Q: One glutamine on the target, an HMA domain-containing protein from Chitinophagaceae, meets all three CDR loops of the starting nanobody. These are the sequences.

Target: MKVRHIVCYIMASIAILCCYSCKKTDANREDEIIATGIKEIKLPQQYNWLVVLPGLGCRGCIQEAEAFMKTYVEKPNIMFVLTKVQSMKILEQKVGKTLHDRQNVYIDKQGYFDIPTNNTIYPCIVQLDNGKPVQHQFQSPANGQAFQLLKTKIE

Starting nanobody: QVQLQESGGGLVQAGGSLRLSCTVSGRIYGNNAMGWFRQAAGKGREFVAAMNWGNGNTYHTDSVKGRFTISKDSAKNTMYLQMNSLKPEDTAVYYCAHGYNPILSESDSDYDNWGQGTQVTVSS

Backbone model:
């Protein structure tokens, strides 16, 4: 096999890797926004999970996230972030009891966790290790078991 | 609604001490943050110290650490800023602030209710 053919395969492999990298742009952007938001709010290292609930978006998905929060807000290792807040009055009407005297609820009025990707309308579950995000997933029609899986990891 | 009123400002010589009070009317929840900011003439408002109302955790900016102590009296619904070893550069209007989030922010935009301010003047 001639050296010229080996160089062609290497160059073709590099081109494929570049295309691969372009297809991951939204995932990289989500990772960066989550990490930056954690730093901006100075999230304590005690949390193993971050659950982001948008105030606007996929209604069914958001309702699942709200039900999860109402059940699990007492768990000390989960931080709940309420983003896309339209008004404090509306928020109090929706989740009032779960806001008061809870150290693990953050109201994201600055939009640190408003993720401007195709997933912006879905609740986000972030796994943390020593305060650093390890992975994230969204509760969506295409990923409808995300909160059910989380329940098995925290019970 | 949460309303805040500062008191205890005044004129003091360098090296002296002063205690500011912030009396709060309205309900403060244990997951709320309370803070002190200051604004020198011609400057922007800057963070001084904050505390988590329920768990008592505190955070001080580096320039006041060891000299200023934030504290509270829950029975009186009052927050304090004990200021020791005062310097001329501490001269400012001091504001107390209240926020609904439990995390102690240095950004004034993360606080929801503000007092009117009290002047502290430190003479050489």

How do the two fit together?

A: That glutamine, target Q103, hydrogen-bonds to CDR1 and CDR2, while CDR3 reaches target I41, K42 and Y106. All structures and binding outcomes here are computed, not measured. Numbering is sequential along each chain. Mutations are always in the binder, and each mutant is built on and compared with the incumbent, the best design so far.

Q: N31 lies against target D101, R102 and Q103 and bonds to the R102 backbone; Y100 has no steady contact. Is N31Q/Y100W bad news for binding?

A: Yes, predicted binding suffers, and no reliable pose emerges. The longer glutamine may overshoot its bond, though tryptophan could also be responsible.

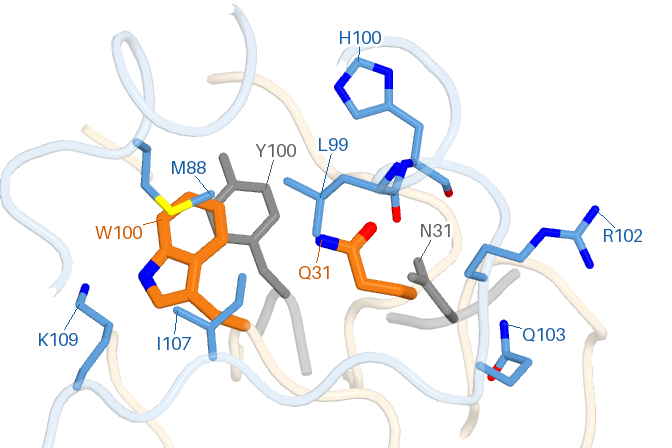
N31Q/Y100W near target H100, R102 and Q103, with old side chains gray, new ones orange and target residues blue. In every panel, a dashed line is a polar contact in that particular model; the text goes by what most predictions agree on, which may be fewer bonds.

Q: Besides N31's contacts, Y29 grazes target H100 and D101, I103 rests on target I41, K42 and Y106, and E106 brushes that lysine. What does Y29H/N31D/I103P/E106N do?

A: It weakens predicted binding, leaving the pose uncertain. Aspartate may repel target D101, and proline may distort CDR3.

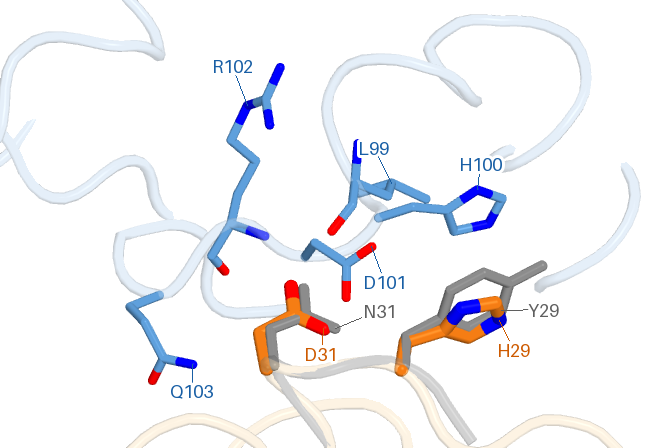
N31D and Y29H overlaid on the incumbent's pose, near target H100, D101 and Q103.

Q: N101 contacts target Y106 and I107, bonding to the latter's backbone, and S109's backbone bonds to target Q110. Y29 touches lightly, S105 not steadily. Can Y29N/N101S/S105P/S109A be regarded as beneficial?

A: Yes, the predicted gain is large, and this becomes the incumbent. N29 has no steady contact, S101 skims target Y106, P105 skims target E40 and I41, and A109 keeps the backbone bond. These contacts hardly explain the gain; proline may stiffen CDR3 into a useful shape.

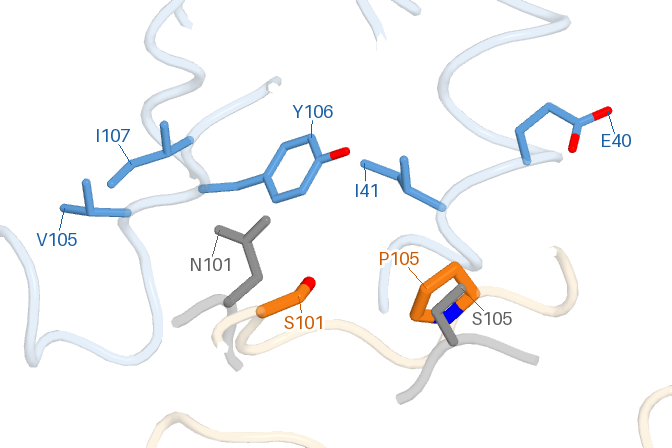
N101S and S105P near target E40, I41 and Y106.

Q: G30's backbone bonds to target Q103. G30L: good idea or bad?

A: Bad idea; predicted binding drops. The bond survives, so contacts give no explanation. Perhaps CDR1 needs glycine's flexibility.

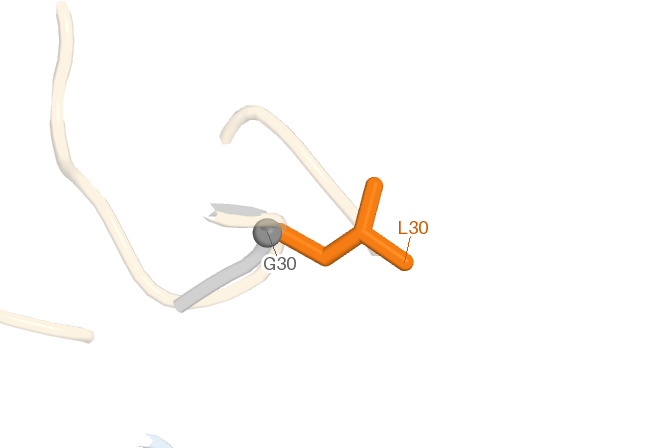
G30L, with no target residue close enough to be drawn.

Q: I103 sits against target I41 and Y106. Is I103V bad news?

A: No, predicted binding rises, and the mutation is kept. Valine holds both hydrophobic contacts, and neighbouring L104 gains a backbone-to-backbone hydrogen bond with target I41. Losing a carbon may let the loop settle closer.

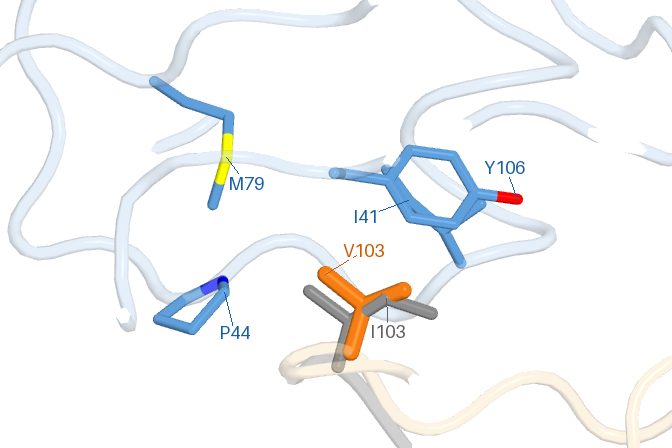
I103V near target I41, M79 and Y106.

Q: L104 has that backbone bond, and Y100 still lacks a steady partner. What does Y100L/L104F do?

A: It strengthens predicted binding and becomes the incumbent. L100 only grazes target K109. F104 keeps the bond, adds a backbone bond to target K42 and lies against it, as does framework F47. S101 settles against target Y106, and E106 bonds to target E40, backbone to backbone. Some contacts go, including A109's bond. Aromatic rings suit lysine's long, positively tipped side chain, but neither mutation is tested alone.

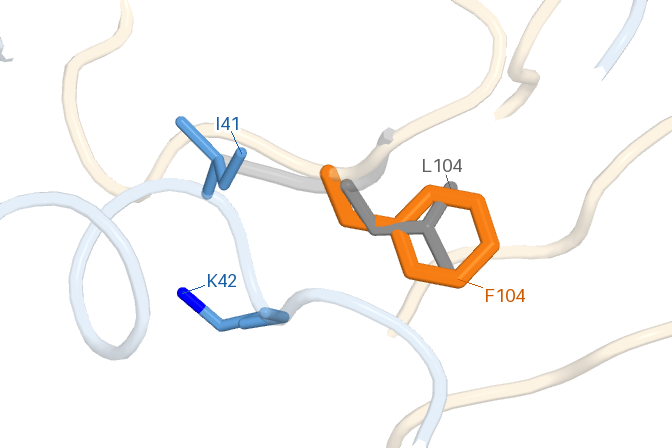
L104F beside target I41 and K42.

Q: F104 holds target I41 and K42; D110 contacts target Q110 and hydrogen-bonds to target Y112. Is F104H/D110Y beneficial?

A: No, it is predicted to be highly detrimental, with no dependable pose. Histidine is more polar than phenylalanine, and tyrosine may be too large to reproduce aspartate's bond.

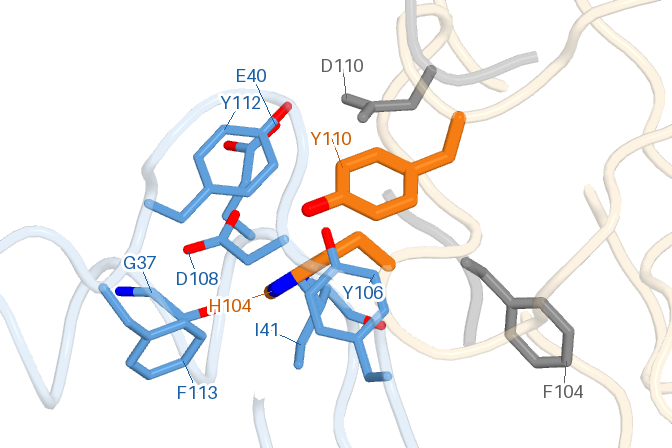
D110Y and F104H overlaid on the incumbent's pose, near target I41, Y106 and Y112.

Q: G30, N52 and N55 all bond to target Q103, and D110 to target Y112. G30T/N52S/N55E/D110E: good idea or bad?

A: Bad; predicted binding falls sharply. All four bonds vanish, although E110 still touches target Q110. CDR3 also loses some backbone bonds to target E40 and K42. These polar contacts probably depend on exact reach.

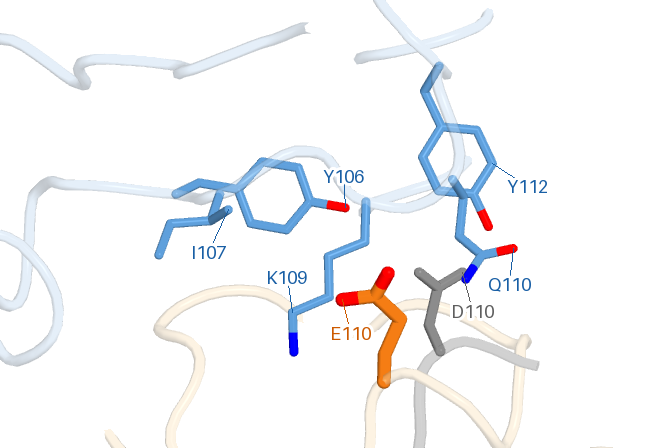
D110E near target K109, Q110 and Y112.

Q: E106 forms backbone bonds with target E40 and a salt bridge with target K42. G54 grazes target Q103, N57 target P44 and Q46, and D112 target K109. Is G54N/N57I/E106Y/D112Y bad news?

A: Yes, predicted binding suffers badly, and the placement is unresolved. Removing two acids near target lysines is a plausible cause.

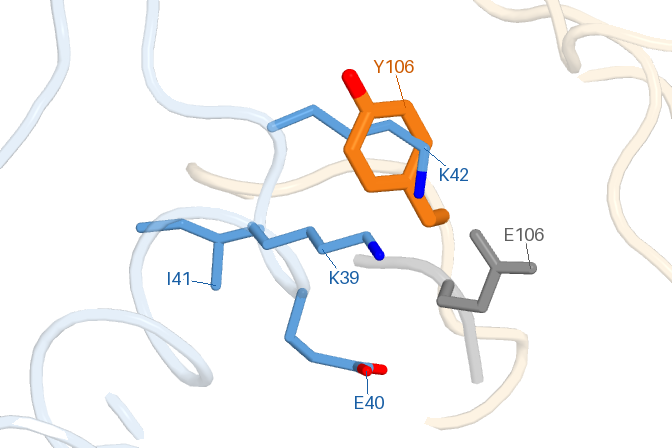
E106Y overlaid on the incumbent's pose, near target E40 and K42.

Q: N31 now bonds to the backbone of target H100. Y59 and F104 rest on target K42, and P105 lightly touches target E40 to K42, Y106 and Y112. What does N31K/Y59R/F104H/P105A do?

A: It greatly weakens predicted binding, with no settled pose. Arginine may repel target K42, while alanine gives up proline's rigidity.

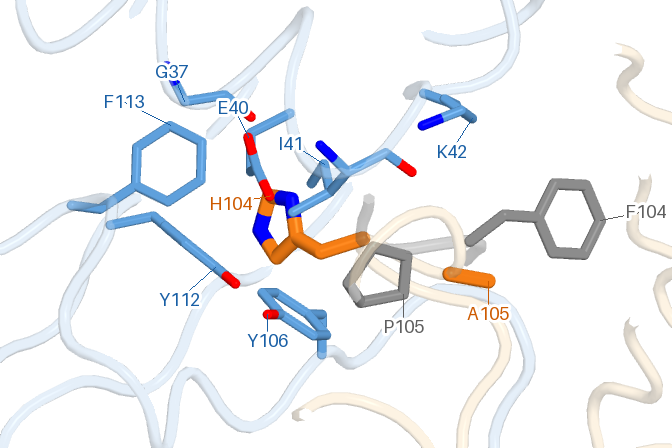
F104H and P105A overlaid on the incumbent's pose, near target I41, K42 and Y106.

Q: V103 fits against target I41 and Y106, and E106 pairs with target K42. Can V103Y/E106W be considered beneficial?

A: No, the predicted loss is large and the pose unreliable. Tyrosine probably crowds a spot where valine outperforms isoleucine, and tryptophan cannot form the salt bridge.

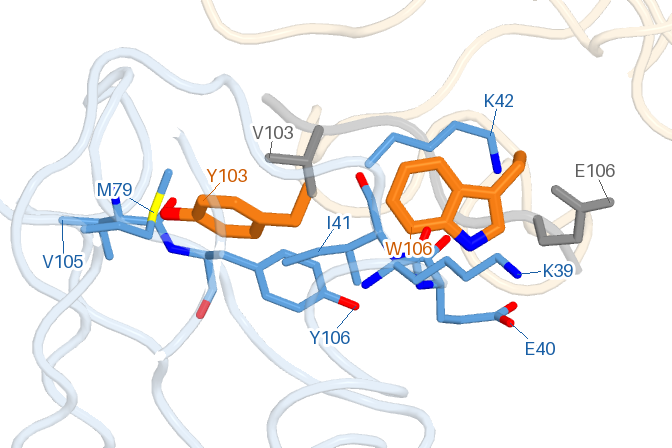
V103Y/E106W overlaid on the incumbent's pose, near target I41, K42 and Y106.

Q: N31 lines the target's H100 to Q103 loop, and L100 skims target K109. N31W/L100V: good idea or bad?

A: Bad; predicted binding drops steeply, with no clear docking. Tryptophan may be too bulky for that polar loop, though valine's share is unknown.

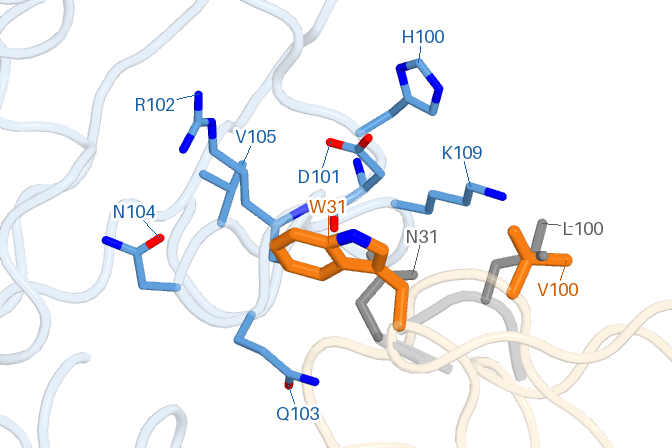
N31W/L100V overlaid on the incumbent's pose, near target H100, Q103 and K109.

Q: V103, P105 and E106 meet the target around I41, and S107's backbone bonds to target E40. Is V103F/P105L/E106R/S107P bad news?

A: Yes, predicted binding suffers heavily, and the pose is in doubt. Arginine puts like charge beside target K42, and proline at 107 has no backbone NH to donate; either could matter, as could the added bulk.

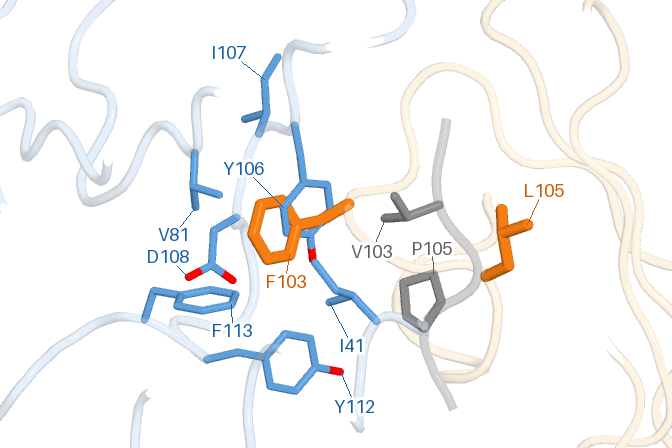
V103F and P105L overlaid on the incumbent's pose, near target I41, Y106 and Y112.

Q: S101 lies against target Y106, and P102 against target Q103. What does S101V/P102F do?

A: It weakens predicted binding greatly, and no trustworthy complex appears. Both replacements are larger, and losing proline may loosen the loop.

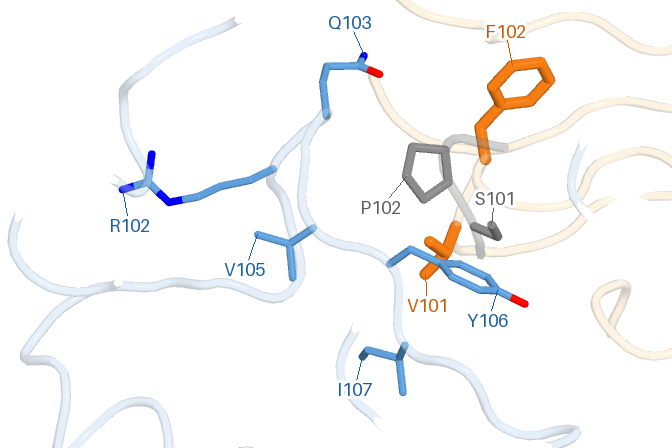
S101V/P102F overlaid on the incumbent's pose, near target Q103 and Y106.

Q: P102 contacts target Q103, E106 target E40 and K42, and D110 target Q110 and Y112; A109 just brushes target Q110. Is P102Y/E106Q/A109V/D110Y beneficial?

A: No, it is computed to be strongly detrimental, with an uncertain pose. Glutamine keeps glutamate's shape without its charge, which may cost the salt bridge, but the other changes blur the cause.

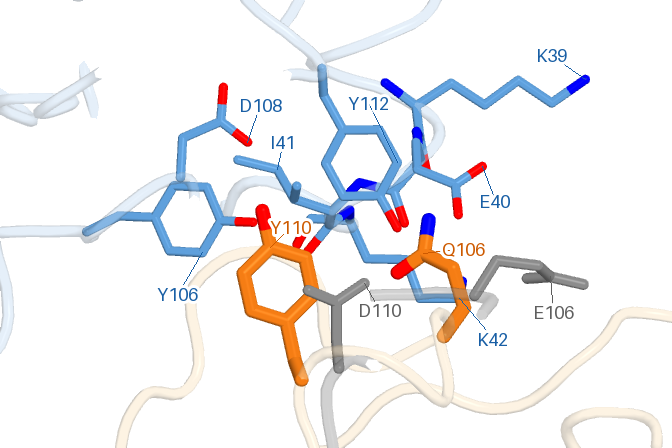
D110Y and E106Q overlaid on the incumbent's pose, near target E40, K42 and Y112.

Q: G30 and P102 meet target Q103, L100 grazes target K109, and D110 bonds to target Y112. G30N/L100D/P102H/D110Q: good idea or bad?

A: Bad; predicted binding falls a long way, without a convincing pose. Replacing glycine and proline may reshape two loops at once.

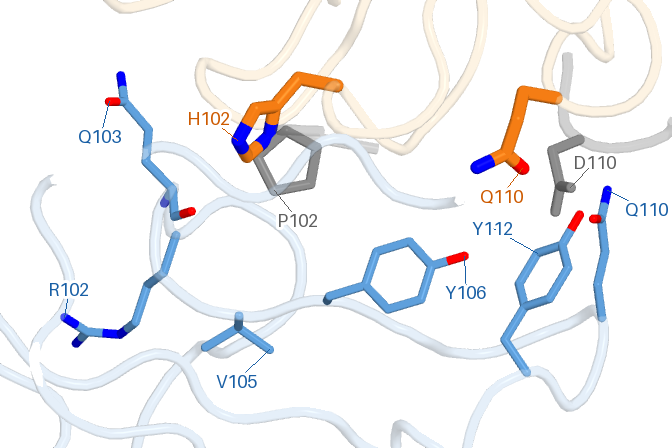
D110Q and P102H near target Q103, Q110 and Y112.

Q: P105 makes only light contacts, including target I41 and Y106. Is P105Y bad news?

A: Yes, predicted binding suffers severely, and the pose becomes unreliable. This mutation stands alone, so the position matters despite its light contacts. Proline probably shapes the loop, or tyrosine simply does not fit.

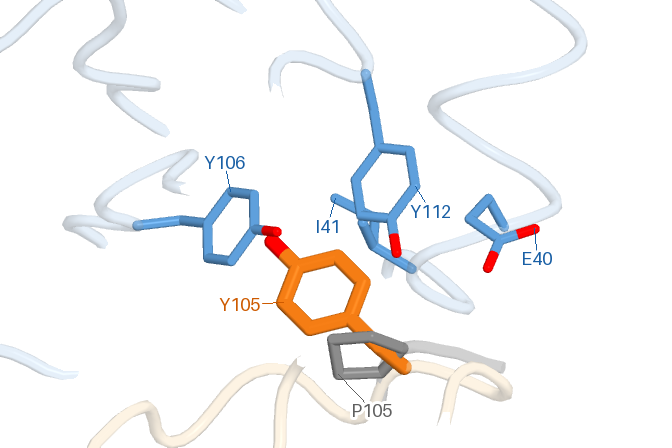
P105Y overlaid on the incumbent's pose, near target E40, I41, Y106 and Y112.

Q: Y59 and F104 both lie against target K42. What does Y59W/F104H do?

A: It sharply weakens predicted binding, leaving no clear pose. Every mutant carrying F104H fares this way, suggesting that a polar ring fits poorly, though the mutation never appears alone.

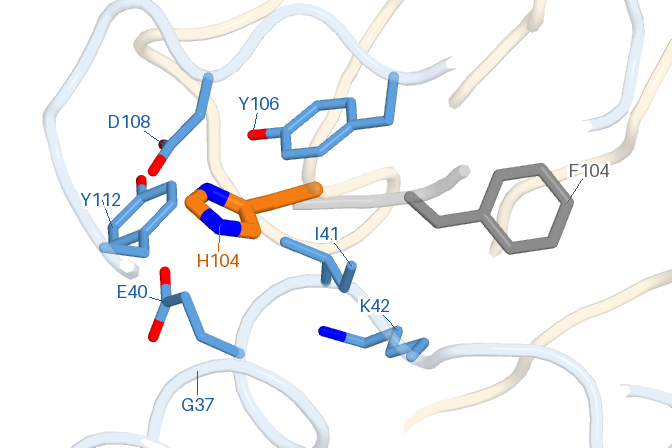
F104H overlaid on the incumbent's pose, near target I41, K42 and Y106.

Q: Which design comes out best?

A: The one carrying Y29N/Y100L/N101S/I103V/L104F/S105P/S109A. Its modelled interface is confident, and it is predicted to bind far better than the start.

Final nanobody: QVQLQESGGGLVQAGGSLRLSCTVSGRINGNNAMGWFRQAAGKGREFVAAMNWGNGNTYHTDSVKGRFTISKDSAKNTMYLQMNSLKPEDTAVYYCAHGLSPVFPESDADYDNWGQGTQVTVSS

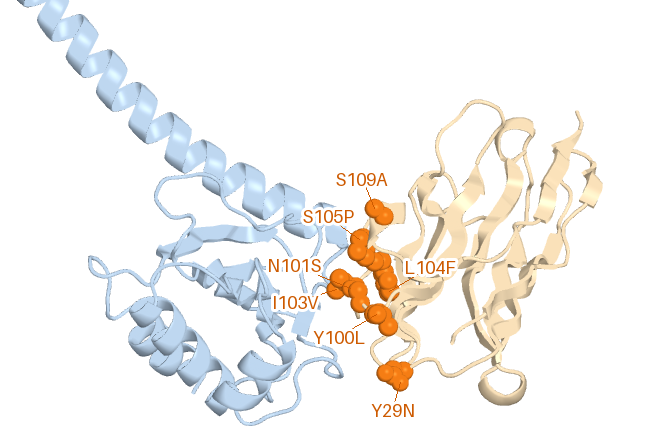
The final complex, with the target pale blue, the binder pale orange and side chains that differ from the start as orange spheres.

Q: What does this target want from a binder?

A: The predictions favor a compact CDR3, with valine at 103 against target I41 and Y106, proline at 105, and backbone bonds from 104, 106 and 107 to target E40 through K42. Target K42 is met by aromatic F47, Y59 and F104 and by acidic E106. Around target Q103, they favor glycine at 30, asparagines at 31, 52 and 55, and proline at 102, with small S101 beside target Y106 and short, acidic D110 bonding to target Y112.

They disfavor bulky rings at 102, 103 and 105, positive charge near target K42, and loss of the bonds to target Q103. Only the preferences at 30, 103 and 105 have support from single mutations; the rest are inferred from contacts and combined changes.